Side-chain changes in a minibinder against a bacterial nucleotidyltransferase domain protein

Target sequence: MYGLLDKDIDYIIDALNKFPQIEKGIIFGSRAMGNYKKGSDIDLAIIGGKITNNVLYDLHDYINEIYPLPYFFDILYYDDIINENLKKHIDDFGKIVYERN

Starting binder sequence: MSLEELAEEIAEALERKIKDLLKGYKLADVYARYVKLRSKSEPVLYQTYVFIDKNDDAIIIKVTLDEDNNITLVIFDTKKDDEVMIKMNYKELQ

The target was a bacterial polymerase beta nucleotidyltransferase domain-containing protein, or possibly one domain of it. The 94-residue binder approached it mainly through beta strands. The site included a target loop carrying K38, G39 and D41, a largely hydrophobic loop from Y67 to F72, the helix from N54 to I66, and L5, K7 and D8 near the N terminus.

All structures and effects here came from computing and comparing predicted complexes, with nothing measured. Each trial mutated the best design so far, called the parent sequence, and was judged against it.

Trial 1. The mutation was I to E at position 60, in the binder's third strand, where isoleucine lay against target K38 and G39. The modelled interaction became much weaker, and the parent sequence stayed. The variant could not be placed reliably on the target. Glutamate might seem a natural partner for lysine, but partly burying its charge probably cost more than any pairing could repay.

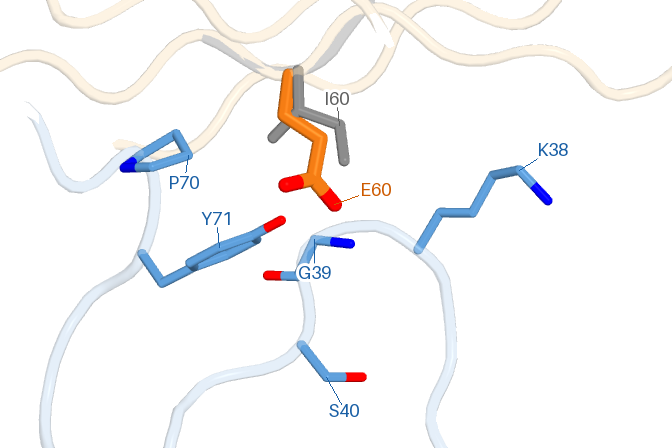
I to E at binder position 60, overlaid on the parent's pose, with the old side chain gray, the new one orange, and target K38, G39, S40, P70 and Y71 blue. Throughout, dashed lines are the polar contacts of just the one model drawn; the text counts only contacts that most of the models share.

Trial 2. This trial combined L to A at position 37 with A to V at position 58. The loop leucine touched target D61 and E65, and the third-strand alanine touched target K38. The pair was predicted to bind far worse and was dropped. No dependable arrangement of the complex emerged. Lost contact with the helix or crowding beside K38 could each have been responsible.

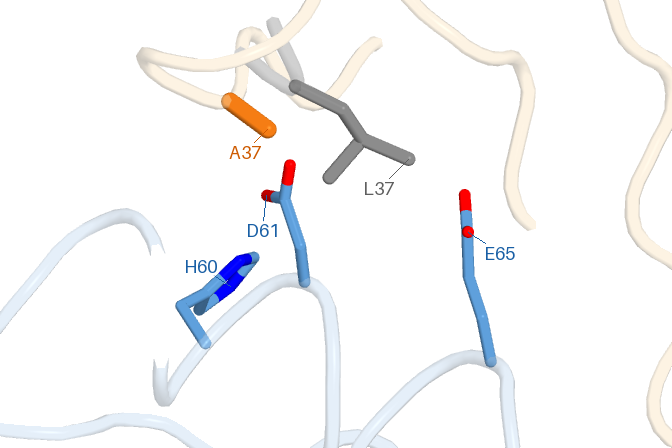
L to A at binder position 37, overlaid on the parent's pose, with target H60, D61 and E65.

Trial 3. The mutations were D to W at position 56 and V to Y at position 74. In the third strand, D56 made a salt bridge and a backbone hydrogen bond with target K38; in the fourth, V74 rested on target P68, L69 and P70. A large predicted loss followed, and neither was kept. The binder's placement became uncertain. Removing a charge pair and adding bulky rings were both plausible causes, which this trial could not separate.

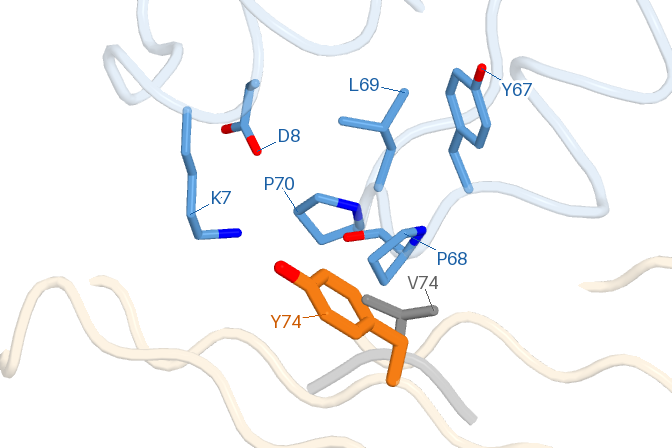
V to Y at binder position 74, with target K7, D8 and Y67 through P70.

Trial 4. The first strand received Y to D at position 31, where tyrosine only grazed target K37 and G39. The modelled interaction got stronger, and this variant became the parent sequence. The aspartate made no consistent contact with the target, so direct contacts did not explain the gain. A longer-range attraction to target K37 and K38 was one possibility.

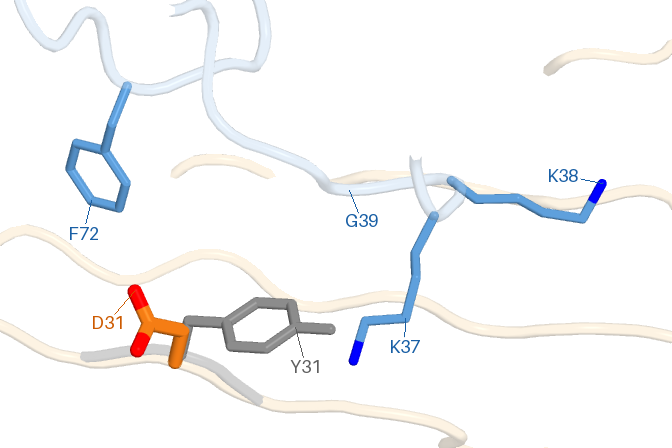
Y to D at binder position 31, with target K37, K38, G39 and F72.

Trial 5. The mutation I to E at position 60 was repeated with binder D31 present, the isoleucine still touching target K38 and G39. Predicted binding was again far worse, and the mutation was discarded. As before, no reliable complex resulted, suggesting that a carboxylate suited this spot poorly in either background.

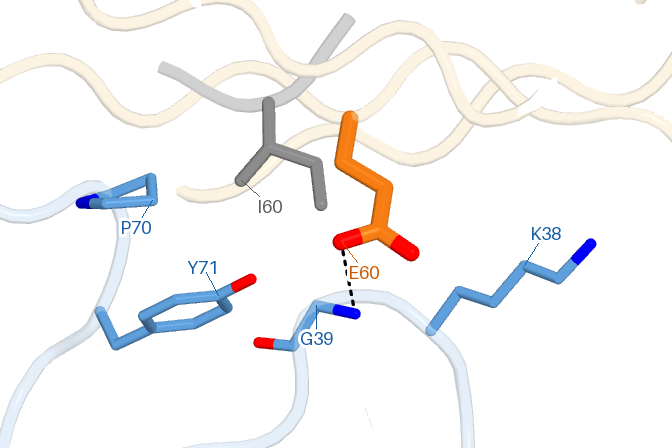
I to E at binder position 60, with target K38, G39, P70 and Y71.

Trial 6. Next came V to D at position 74, replacing the valine that sat against target P68, L69 and P70. The result was a large predicted loss, leaving the parent sequence unchanged. The model gave no trustworthy placement. Prolines and leucine offer little to compensate a charge for shedding its water, which was the likely difficulty.

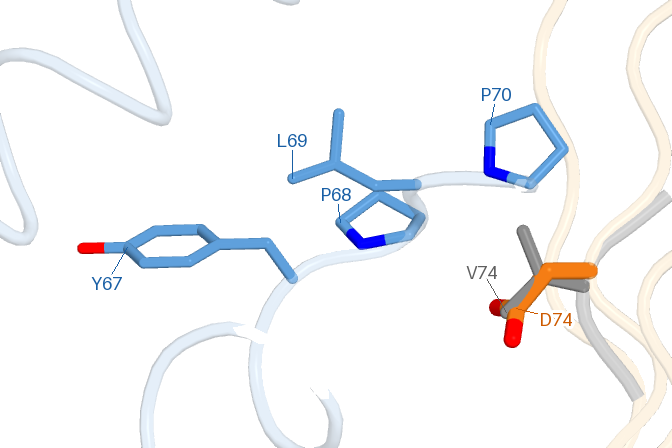
V to D at binder position 74, beside target Y67, P68, L69 and P70.

Trial 7. The same contact with target P68 through P70 was altered by V to L at position 74. This variant was predicted to bind much worse and was set aside. Its position on the target was also unresolved. Since leucine is hydrophobic too, shape probably mattered: the compact, beta-branched valine favors strands and may have fitted the loop as leucine, aspartate and tyrosine could not.

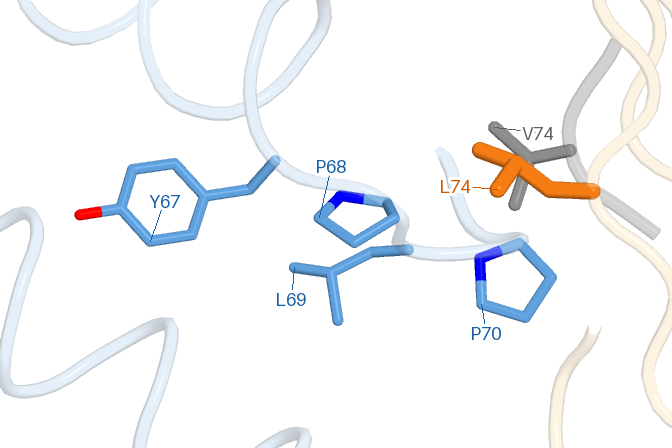
V to L at binder position 74, beside target Y67, P68, L69 and P70.

Trial 8. In the binder's first helix, I to Y at position 18 replaced a residue with no lasting target contact. There was a predicted gain, and Y18 joined D31 in the parent sequence. The tyrosine also stayed clear of the target, leaving the result unexplained by contacts. It may have acted through the binder's own fold.

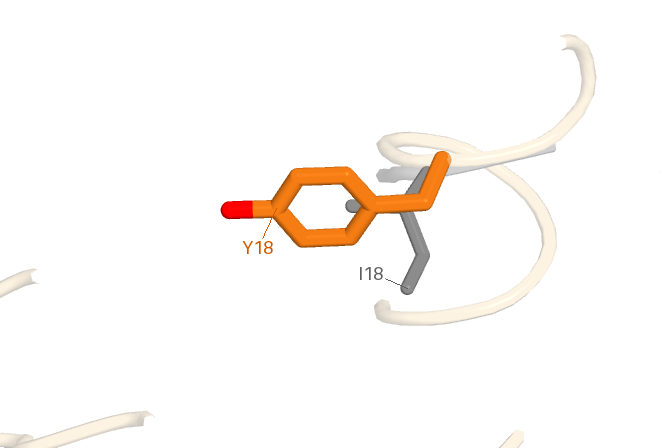
I to Y at binder position 18, with no target residue near enough to be drawn.

Trial 9. The mutation was I to R at position 60, whose isoleucine touched target K38 in this parent sequence. The modelled interaction weakened greatly, so isoleucine stayed. Arginine hydrogen-bonded to the backbone of target K38, G39 and P70 and reached Y71, but came close to the positive charge of target R31. Binder R33 gained a salt bridge with target D74, while binder R38 lost its hydrogen bond to target N54 and binder K62 lost contact with target Y71. Together with the glutamate trials, this suggested that the position tolerated neither charge, even with added hydrogen bonds.

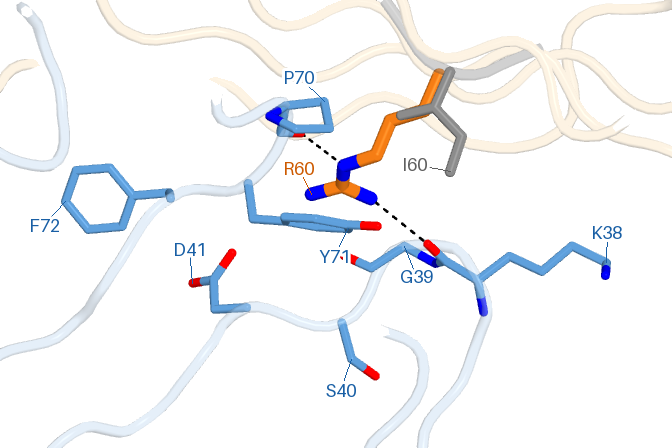
I to R at binder position 60, with target K38 through D41 and P70 through F72.

Trial 10. A binder loop received R to N at position 38. The arginine lay along target N54 and Y57, hydrogen-bonded to N54, formed a salt bridge with D58 and made a backbone hydrogen bond to D61. Predicted binding fell sharply, and the mutation was not kept. Asparagine retained only the Y57 contact and the backbone bond, probably because it lacked the reach and charge for the rest. Elsewhere, binder D29 paired with target K37, but binder D81 and M85 lost their respective contacts with target L5 and Y67.

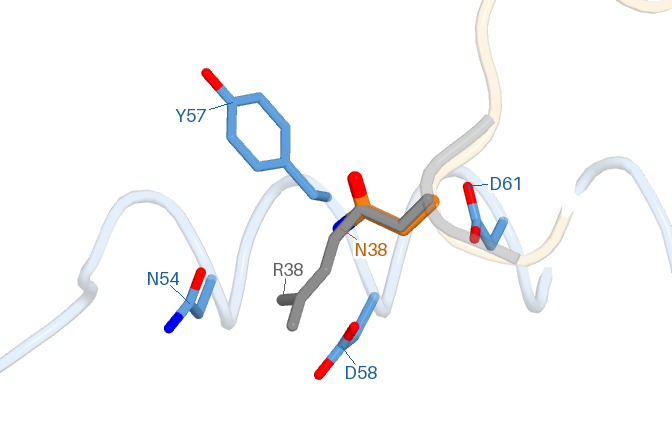
R to N at binder position 38, with target N54, Y57, D58 and D61.

Trial 11. This trial paired I to E at position 52 with D to E at position 82. The second-strand isoleucine leaned on target K38, while the fifth-strand aspartate just brushed target K7. The variant was predicted to bind better, and both mutations were carried forward. E52 formed a salt bridge with K38, whereas E82 remained marginal to the interface. The new charge pair was the likelier explanation, although neither mutation was tested alone.

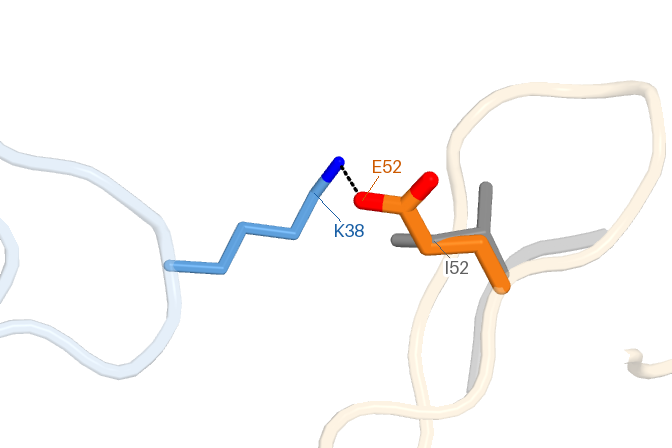
I to E at binder position 52, with target K38.

Trial 12. The mutation T to E at position 78 changed a loop residue that had no regular contact with the target. Predicted binding was essentially unchanged, and the parent sequence was retained. E78 formed a salt bridge with target K38, but binder E52 and D56 lost theirs. The acids apparently competed for the same lysine, which switched partners for no net benefit.

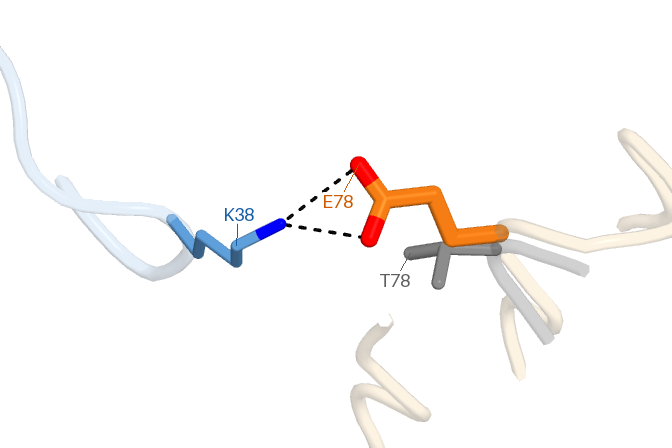
T to E at binder position 78, with target K38.

Trial 13. In the second strand, Q to A at position 47 shortened a side chain that did not consistently reach the target. The modelled interaction strengthened, and A47 entered the parent sequence. Alanine only skimmed target F72, but other contacts shifted. Binder Y46 now met target H60, and binder T48 and I60 met target G39; binder R33 and V35 left target F72, and binder L37 left target D61. The smaller residue may have let the sheet settle more favorably.

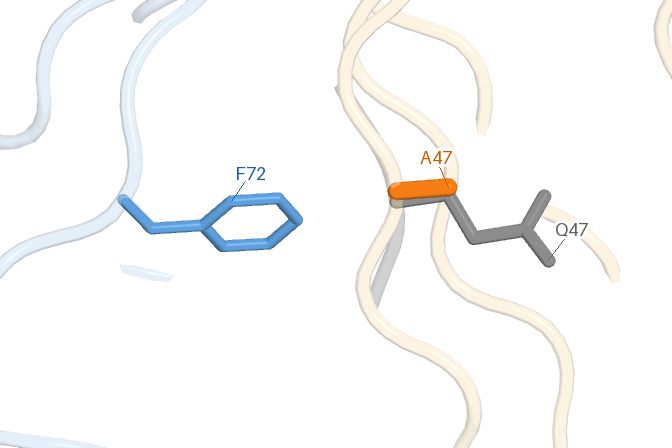
Q to A at binder position 47, with target F72.

Trial 14. The mutations were K to V at position 62 and D to L at position 81. From the third strand, K62 hydrogen-bonded to the backbone of target N64 and L69 and lay across P70, Y71 and F72. From the fifth, D81 touched target L5 and made a backbone hydrogen bond to K7. The predicted loss was large, and both were rejected. V62 reached only P70, L81 touched only L5, and those hydrogen bonds disappeared. Most contact shifts from the previous trial reversed, and binder T64 left target F72. Losing the lysine's reach and bonding probably mattered, though its share could not be isolated.

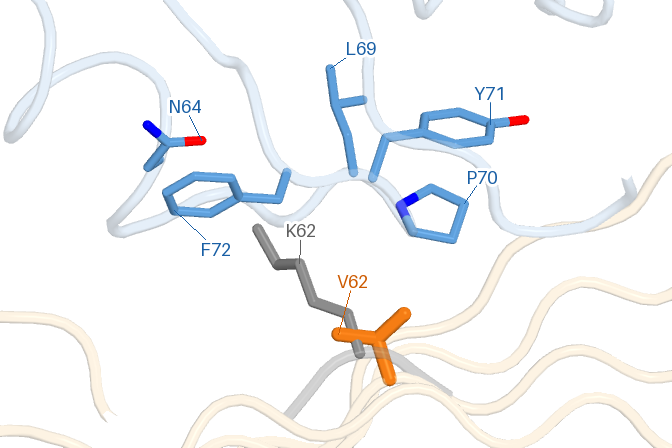
K to V at binder position 62, with target N64 and L69 through F72.

Trial 15. Here Y to N at position 46 accompanied M to E at position 85. The second-strand tyrosine contacted target H60 and F72, and the fifth-strand methionine contacted target Y67 and P68. The modelled interaction became far weaker, and the parent sequence stood. No convincing bound arrangement was found. Both mutations put polar groups where larger, more hydrophobic side chains had covered rings, so either could have contributed.

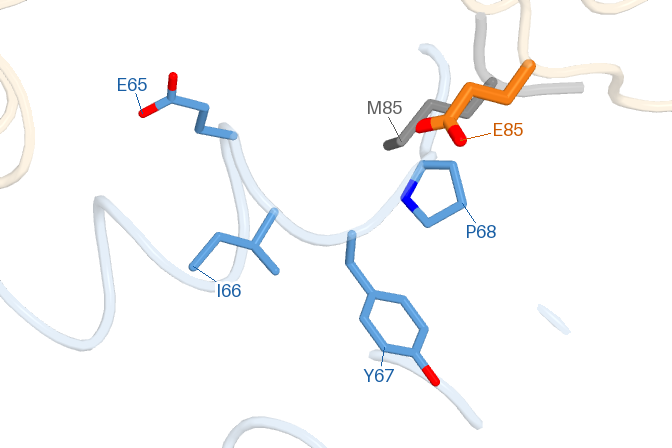
M to E at binder position 85, with target E65, I66, Y67 and P68.

Trial 16. This trial joined F to W at position 76 with E to L at position 83. The fourth-strand phenylalanine rested on target L5 and P70; the fifth-strand glutamate touched target L5, K7 and P70, near the like charge of D8. The variant was predicted to bind far worse and was not adopted. Its placement was too uncertain to assign contacts. Tryptophan may have been too bulky, or glutamate more useful beside K7 than its closeness to D8 implied.

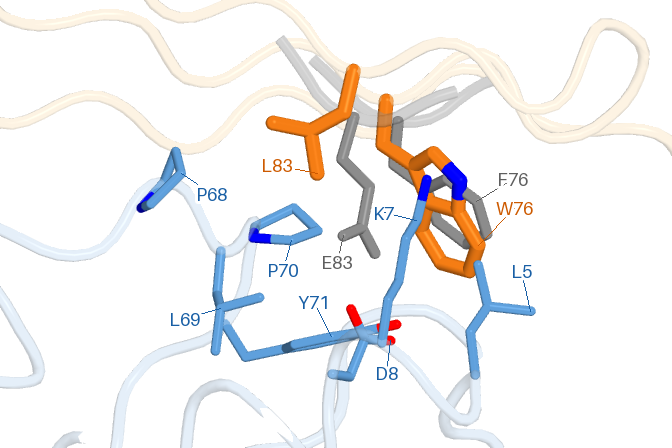
F to W at binder position 76 and E to L at position 83, with target L5, K7, D8 and P68 through Y71.

The best design overall came from trial 13 and was predicted to bind far better than the start. It carried Y to D at position 31, I to Y at position 18, I to E at position 52, D to E at position 82 and Q to A at position 47. Its interface was modelled with confidence, although binder D31 lay near the like charge of target D41.

Final binder sequence: MSLEELAEEIAEALERKYKDLLKGYKLADVDARYVKLRSKSEPVLYATYVFEDKNDDAIIIKVTLDEDNNITLVIFDTKKDEEVMIKMNYKELQ

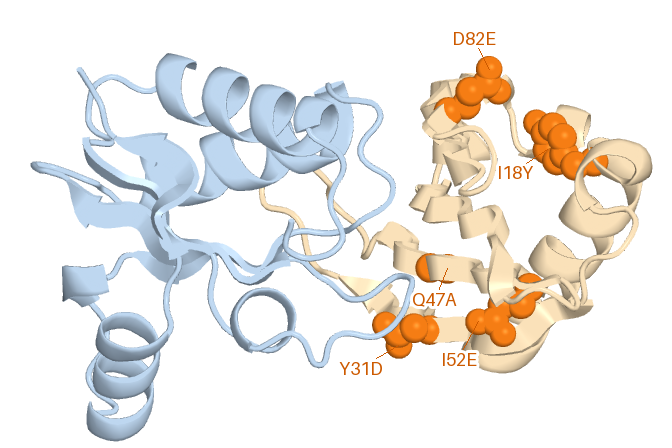
The whole final complex, with the target pale blue, the binder pale orange and the side chains that differ from the start as orange spheres.

Against this target, the predictions favored a closely fitted hydrophobic center: binder I60 against target K38 and G39, and the compact V74 against target P68 through P70. They also favored keeping aromatic Y46 and F76, flexible M85, E83 and the long, hydrogen-bonding K62, although these binder positions were changed only in pairs. Around that center they favored complementary charges, with binder E52 and D56 meeting target K38 and binder R38 reaching target N54 and D58. Binder Y18, D31 and A47 were preferred despite little direct contact. The predictions argued against either charge at position 60, an acidic or larger residue at position 74, and a short, neutral replacement at position 38, and gave no reward for another acid at position 78 once target K38 already had partners.